The starting design was a nanobody that sat against the Thermococcus mRNA interferase RelE/StbE using its framework as well as CDR2 and CDR3.

Target: MSSGGSWVYKLLFHREVLKDMKKIPPETQLRIKQVLQTLKIAPESIHKKPLKGYDDLFSVRVGDYRIIIEPNHEENIIFVWMISHRGKVYERLKRRKGE

Starting nanobody: QVQLVESGGGSVQAGGSLRLSCAASGRTVSFRAMAWFRQAPGKERENVAVITWKGGKTYYAESVKGRFTISRDNAKNTVYLQMNSLKPEDTAVYYCAAAEDDDDDDDYDSFWDYWGQGTQVTVSS

Co-folded model of the target and the binder:
């Protein structure tokens, strides 16, 4: 758990997210990393769209890619489920969640 | 098109203060937020402060909270970073970033659209 105040979040990543990132063009990887840095300290400044069919999941858009997150505000944790091309989110998420 | 220009960097002894400025120039653009990032040699760039345009809310990394203050000018598209009680670990290149306010905000990109070239801050013990 990173040392932070009530408005600083710890990011936790599904074990496959590193593989997700490696498949993304390097310039987009950089932008995603910058967005993740902002999510840690100012999550309310990042536009999040509720993910249809899931109560606690949100999609954050970075170009043609989506960062799928599950915020836990009680524990100051944001879990990153996946980073995927917009057209593959639901198919890949079902597999990753064991559905 | 849009250029962000940082100024105010320099060298200072530990415990000192510096004030960074970031001014936007070029075509007229409405921003929804501006931020300061920093990058020390061999480290990843980190977001240290964010200010939103609507509501004027401010956010800080824990490592700078209570020491740094982000603010903006009533004249639009200028942001400042007041850095007090500086420590050697604050030594870094500081970058200004801005996110454009998109008229179509249904599902807009969540990335920083514009970046400055950076200004060096060096804090000696």
């Amino acid at each position: 758990m990173s040392s932070g105040g009530s408005w600083v979040y710890k990011l936790l990543f599904h074990r496959e997210v590193l593989k997700d990132m490696k498949k993304i063009p390097p310039e987009t990887q950089l932008r995603i990393k910058q967005v993740l840095q902002t999510l840690k300290i100012a999550p309310e400044s990042i536009h999040k769209k509720p993910l249809k069919g899931y109560d606690d999941l949100f999609s954050v858009r970075v170009g043609d890619y989506r960062i799928i997150i599950e915020p836990n505000h009680e524990e100051n944790i944001i879990f990153v489920w996946m980073i995927s091309h917009r057209g593959k989110v639901y198919e890949r998420l079902k597999r990753r969640k064991g559905e | 098109q849009v250029q962000l220009v940082e100024s105010g960097g320099g060298s200072v002894q530990a415990g000192g203060s510096l004030r960074l400025s970031c001014a936007a120039s070029g075509r007229t653009v409405s921003f929804r937020a501006m931020a300061w990032f920093r990058q020390a040699p061999g480290k990843e760039r980190e977001n240290v402060a964010v200010i939103t345009w609507k509501g004027g809310k401010t956010y800080y990394a824990e490592s700078v909270k209570g020491r740094f203050t982000i603010s903006r000018d009533n004249a639009k598209n200028t942001v400042y970073l007041q850095m007090n009680s500086l420590k050697p670990e604050d030594t870094a290149v500081y970058y200004c970033a801005a996110a454009e306010d998109d008229d179509d905000d249904d599902d807009y990109d969540s990335f920083w659209d514009y970046w400055g070239q950076g200004t060096q801050v060096t804090v000696s013990s």

Numbering is sequential along each chain, and residues are the nanobody's unless assigned to the target. Framework Phe37 and Trp115 rested on target Gln34, while Asn47 lay against target Gln37 and Ile41. Both Asn47 and CDR3's Trp112 hydrogen-bonded to target Thr38. In CDR2, Val50 met target Ala42, and Tyr59 covered target Ile41, Ala42 and Glu44. All structures and outcomes came from computational prediction, not measurement.

## Mutant 1

Arg32Lys, Tyr59Met and Asp106His made predicted binding far weaker. The model could no longer place the nanobody reliably. Arg32 had only grazed target Ser45 and Asp106 had no steady partner, so losing the Tyr59 ring was the likeliest cause, though it was not isolated.

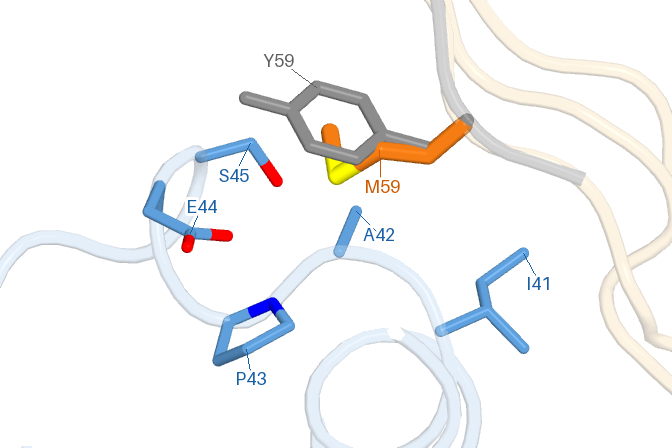
Tyr59Met overlaid on the earlier pose near target Ile41, Ala42 and Glu44, with the old side chain gray, the new orange and target residues blue. Throughout, dashed lines are the polar contacts of just the one model drawn; the text goes by what most predictions agree on, which may be fewer bonds.

## Mutant 2

Trp112Tyr was predicted to stabilize the complex and became the reference. Tyrosine kept the hydrogen bond to target Thr38 with less packing there. Ser110 gained contact with target Val35 and Ile46, and Phe111 with target Val62, suggesting that the smaller ring let CDR3 settle closer.

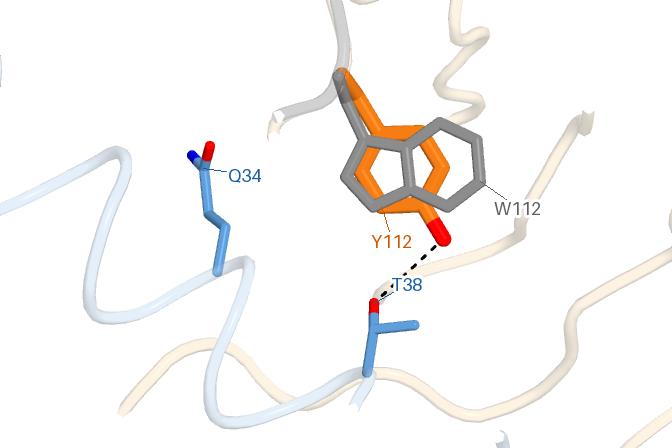
Trp112Tyr beside target Gln34 and Thr38.

## Mutant 3

Asp107Trp with Tyr108Asn was predicted to be severely damaging. Asp107 had held target Arg61 through a salt bridge and a backbone hydrogen bond, and Tyr108 had leaned on target His47. No convincing pose remained, perhaps because a bulky indole fitted poorly beside the arginine.

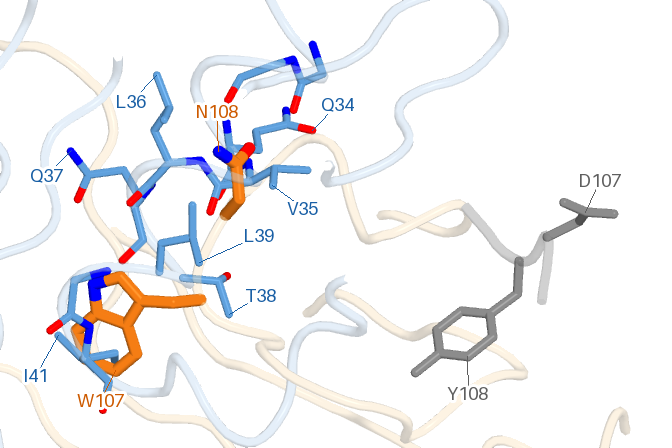
Asp107Trp and Tyr108Asn overlaid on the earlier pose, with target Arg31 through Ile41.

## Mutant 4

With Ala33Thr and Ser110Ala, the nanobody was more likely to bind, by the model, and both changes were kept. Thr33 newly brushed target Ser45. Ala110 retained the backbone hydrogen bond to target Arg61 and contact with target Val35, but lost target Ile46, while Tyr59 lost target Ile41. Shedding a hydroxyl may have suited this nonpolar patch, but the contacts offered no clear explanation.

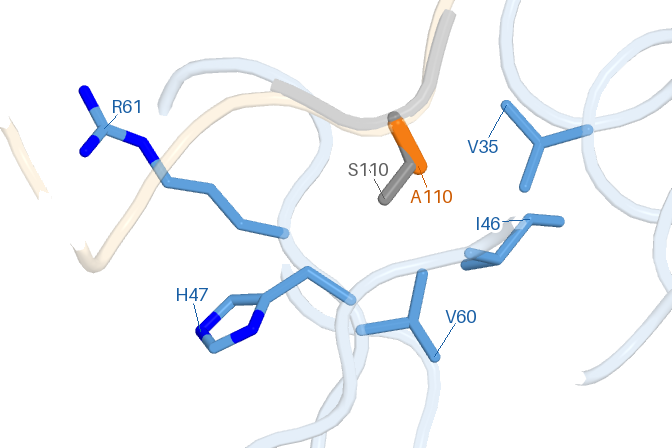
Ser110Ala among target Val35, Ile46, Val60 and Arg61.

## Mutant 5

Trp53Met, Gly55Asp and Ala99Ile strengthened predicted binding and were carried forward. None of these positions touched the target steadily, before or after. Asp107 gained contact with target Lys49 and Ala110 with target Ile46, so the effect may have been indirect, through loop shape.

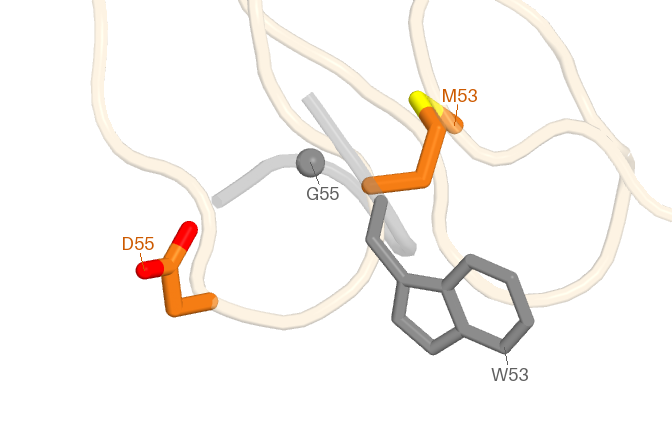
Trp53Met and Gly55Asp, with no target residue near enough to draw.

## Mutant 6

Asp105Pro and Asp106Ser left predicted binding about the same, and the reference stood. Asp105's salt bridge to target Arg61 and Asp106's backbone hydrogen bond to target His47 gave way to glancing contacts. Apparently neither bond was essential.

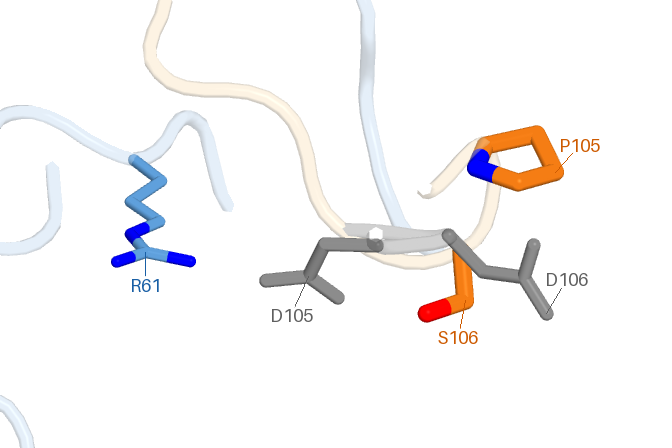
Asp105Pro and Asp106Ser near target Arg61.

## Mutant 7

Tyr108Ala was predicted to be tolerated but was not retained. Alanine still touched target His47, without the former backbone hydrogen bond, and Asp107 gained a salt bridge to target Arg66. The aromatic ring seemed dispensable.

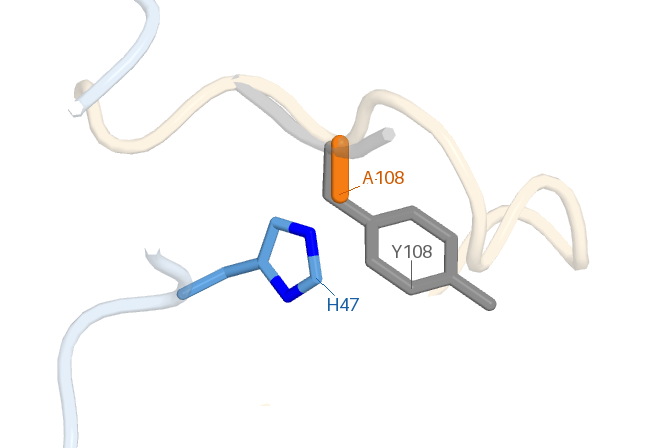
Tyr108Ala beside target His47.

## Mutant 8

Asp105Pro alone was neutral in the model, leaving the reference in place. Proline gave up the salt bridge to target Arg61 and skimmed target His47. Asp107 shifted its packing from target Lys49 to target Arg61, possibly compensating.

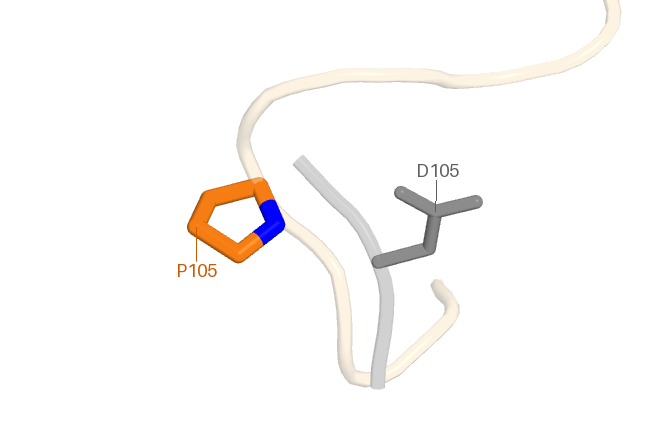
Asp105Pro, with the old nanobody overlaid on the new pose and no target residue near enough to draw.

## Mutant 9

Tyr59Val with Tyr112Ser was predicted to destabilize the complex greatly, and no reliable pose emerged. Tyr59 had spanned target Ile41, Ala42 and Glu44, hydrogen-bonding to the last, and Tyr112 had bonded to target Thr38. The short replacements probably lacked the reach, although their effects could not be separated.

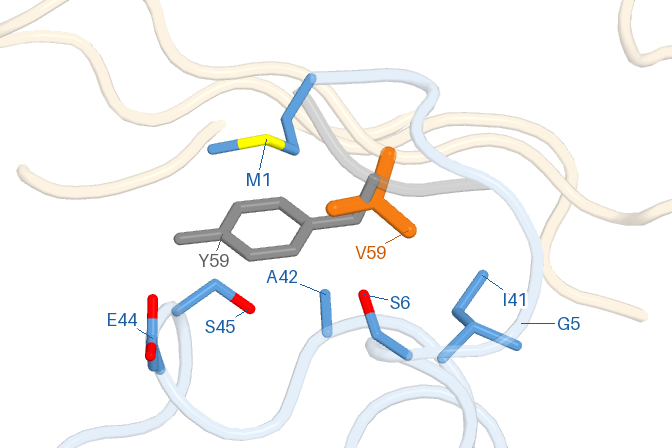
Tyr59Val with target Ile41, Ala42, Glu44 and Ser45.

## Mutant 10

Predicted binding hardly moved with Tyr108Phe, which was set aside. Phenylalanine stayed against target His47 without the backbone hydrogen bond. As with alanine, losing the hydroxyl carried no evident cost.

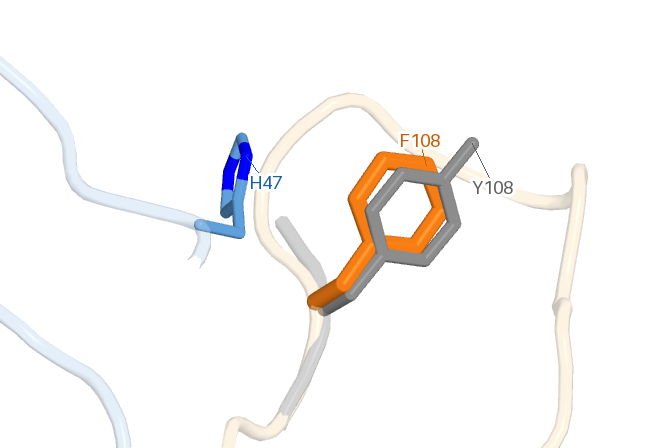
Tyr108Phe beside target His47.

## Mutant 11

Tyr108Gln, Ala110Met and Phe111Gln were together predicted to be advantageous, giving a new reference. Met110 kept the backbone bond to target Arg61 and extended its packing beyond target Val35 and Ile46 to target His47 and Val60. Gln111 gave up target Val62 but added a hydrogen bond to target Arg31, and Gln108 remained on target His47.

Elsewhere, Arg32 gained a hydrogen bond to the backbone of target Ser45, and Arg45 a backbone hydrogen bond to target Gln37. Flexible methionine plausibly filled the hydrophobic patch better, while glutamine offered the arginine a polar partner, but no single change could be credited.

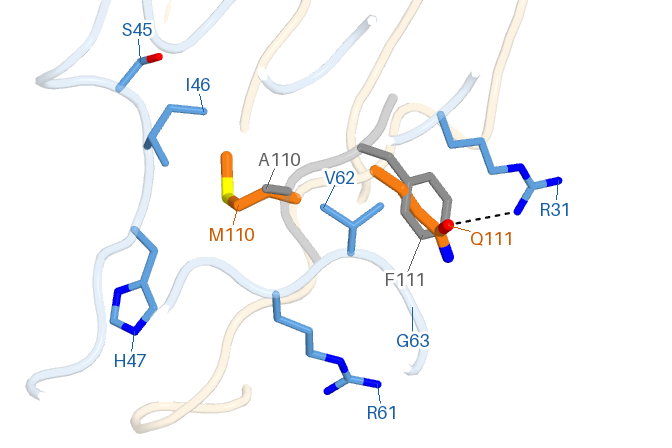
Ala110Met and Phe111Gln among target Arg31, Ile46, His47, Arg61 and Val62.

## Mutant 12

Asp105Asn made no real difference to predicted binding and was not kept. In this reference Asp105 had no steady partner, and asparagine only grazed target Arg61, so there was probably little to lose.

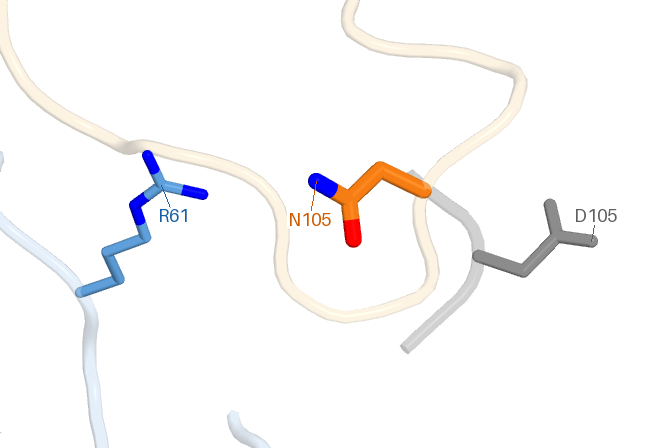
Asp105Asn near target Arg61.

## Mutant 13

Tyr59Leu, Asp104His and Tyr112Phe left the nanobody far less likely to bind, by the model. Leu59 still met target Ala42 and Glu44, but His104 lost the salt bridge to target Arg61. Phe112, lacking a hydroxyl, lost the hydrogen bond to target Thr38, and Arg32 released target Ser45. The polar losses at 104 and 112 were plausible causes, though leucine may also have been a poor substitute for the ring.

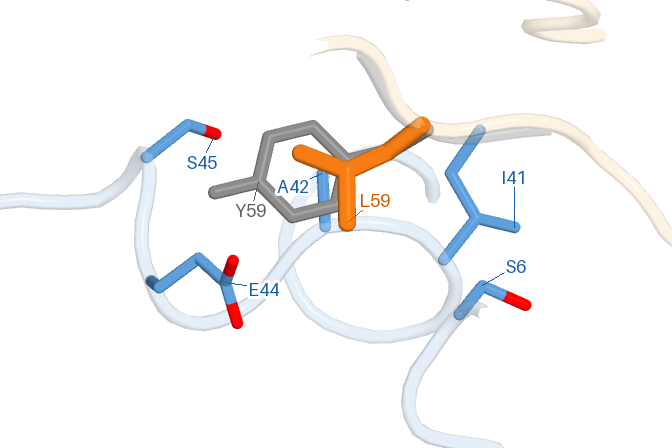
Tyr59Leu near target Ile41, Ala42 and Glu44.

## Mutant 14

Gln108His was predicted to be neutral, so glutamine stayed. Histidine likewise rested on target His47. Arg32 again lost its bond to target Ser45, suggesting that this bond mattered little.

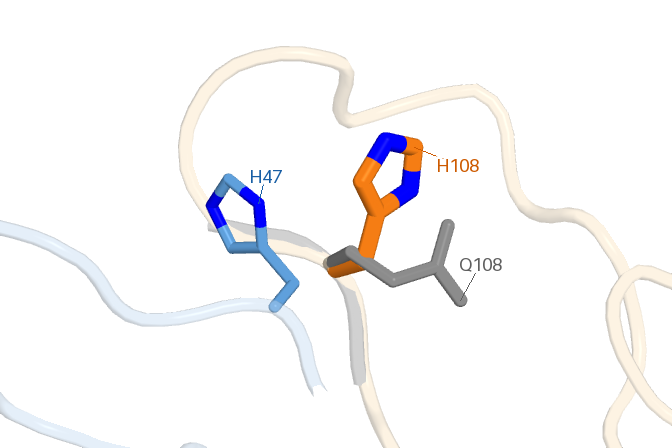
Gln108His beside target His47.

## Mutant 15

The model found Asp107Gln tolerated, with no gain to carry forward. Glutamine kept the backbone hydrogen bond to target Arg61 but lost the salt bridge to target Arg66 and the packing against target Lys49 and Arg61. The backbone here seemed to matter more than the charge.

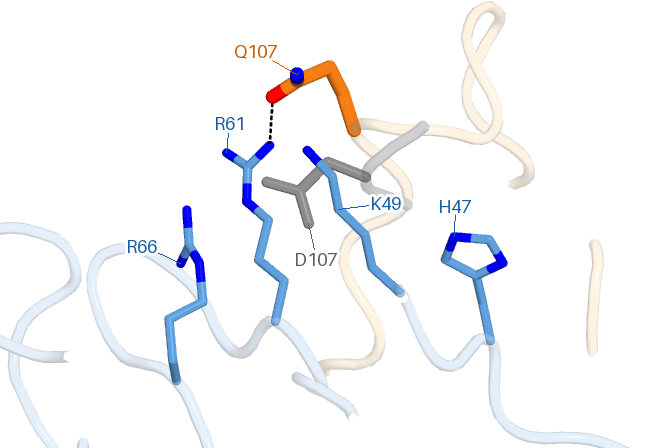
Asp107Gln among target His47, Lys49, Arg61 and Arg66.

## Mutant 16

Predicted binding fell sharply with Val50Thr and Asp107Gly, and the pose became uncertain. Threonine put a hydroxyl where valine had met the nonpolar target Ile41 and Ala42. Glycine may have loosened the backbone that bonded to target Arg61, since charge loss alone had been tolerated with glutamine. Either change, or both, could have been responsible.

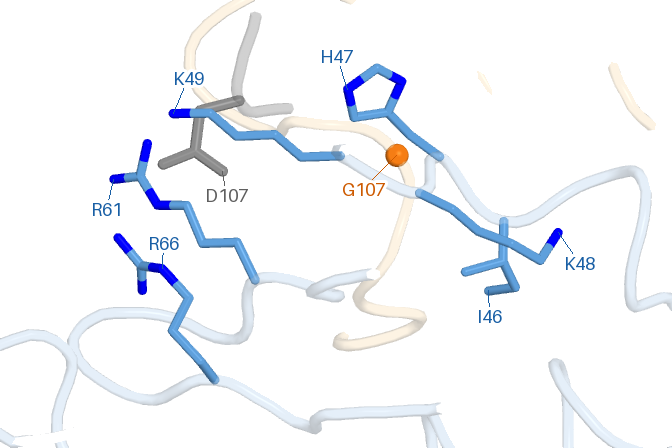
Asp107Gly overlaid on the earlier pose near target Lys49, Arg61 and Arg66.

## Mutant 17

Gln108Ala was about as likely to bind as the reference, by the model, and did not replace it. Alanine maintained contact with target His47, Asp106 gained a salt bridge to target Lys49, and Arg32 let go of target Ser45. Side-chain size at 108 again seemed unimportant.

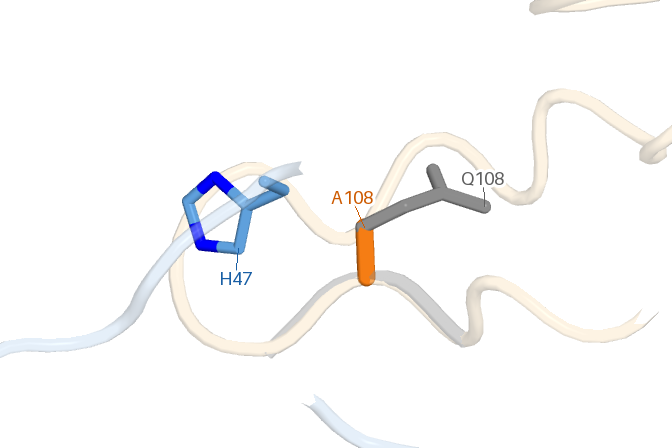
Gln108Ala beside target His47.

## The resulting design

The best design was mutant 11, with a confidently modelled interface and far stronger predicted binding than the start. It carried Ala33Thr, Trp53Met, Gly55Asp, Ala99Ile, Tyr108Gln, Ser110Met, Phe111Gln and Trp112Tyr.

Final nanobody: QVQLVESGGGSVQAGGSLRLSCAASGRTVSFRTMAWFRQAPGKERENVAVITMKDGKTYYAESVKGRFTISRDNAKNTVYLQMNSLKPEDTAVYYCAAIEDDDDDDDQDMQYDYWGQGTQVTVSS

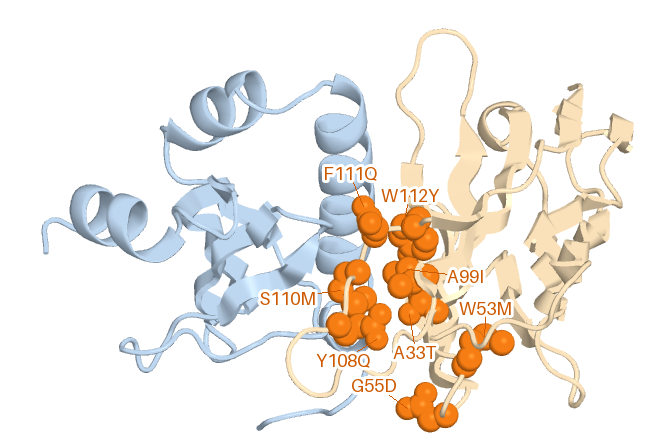
The final complex, with the target pale blue, the nanobody pale orange and side chains that differ from the start as orange spheres.

The predictions favored a binder that covered the target helix from Gln34 to Ile41 with Phe37, Asn47 and Trp115, and the area around target Ala42 with nonpolar Val50 and aromatic Tyr59. At 112 they preferred tyrosine, which could hydrogen-bond to target Thr38 with less bulk than tryptophan. They also favored a long hydrophobic side chain at 110, reaching target Val35, Ile46 and Val60, combined with a polar partner at 111 for target Arg31. Target Arg61 was held by the backbones of 107 and 110 and by acidic side chains at 104 and 109.

Positions 105 and 108 accepted varied side chains. The changes to avoid, each seen only in combinations predicted to be damaging, were chiefly replacing Tyr59, putting serine or phenylalanine at 112, placing glycine or tryptophan at 107, making 50 polar and removing the acid at 104.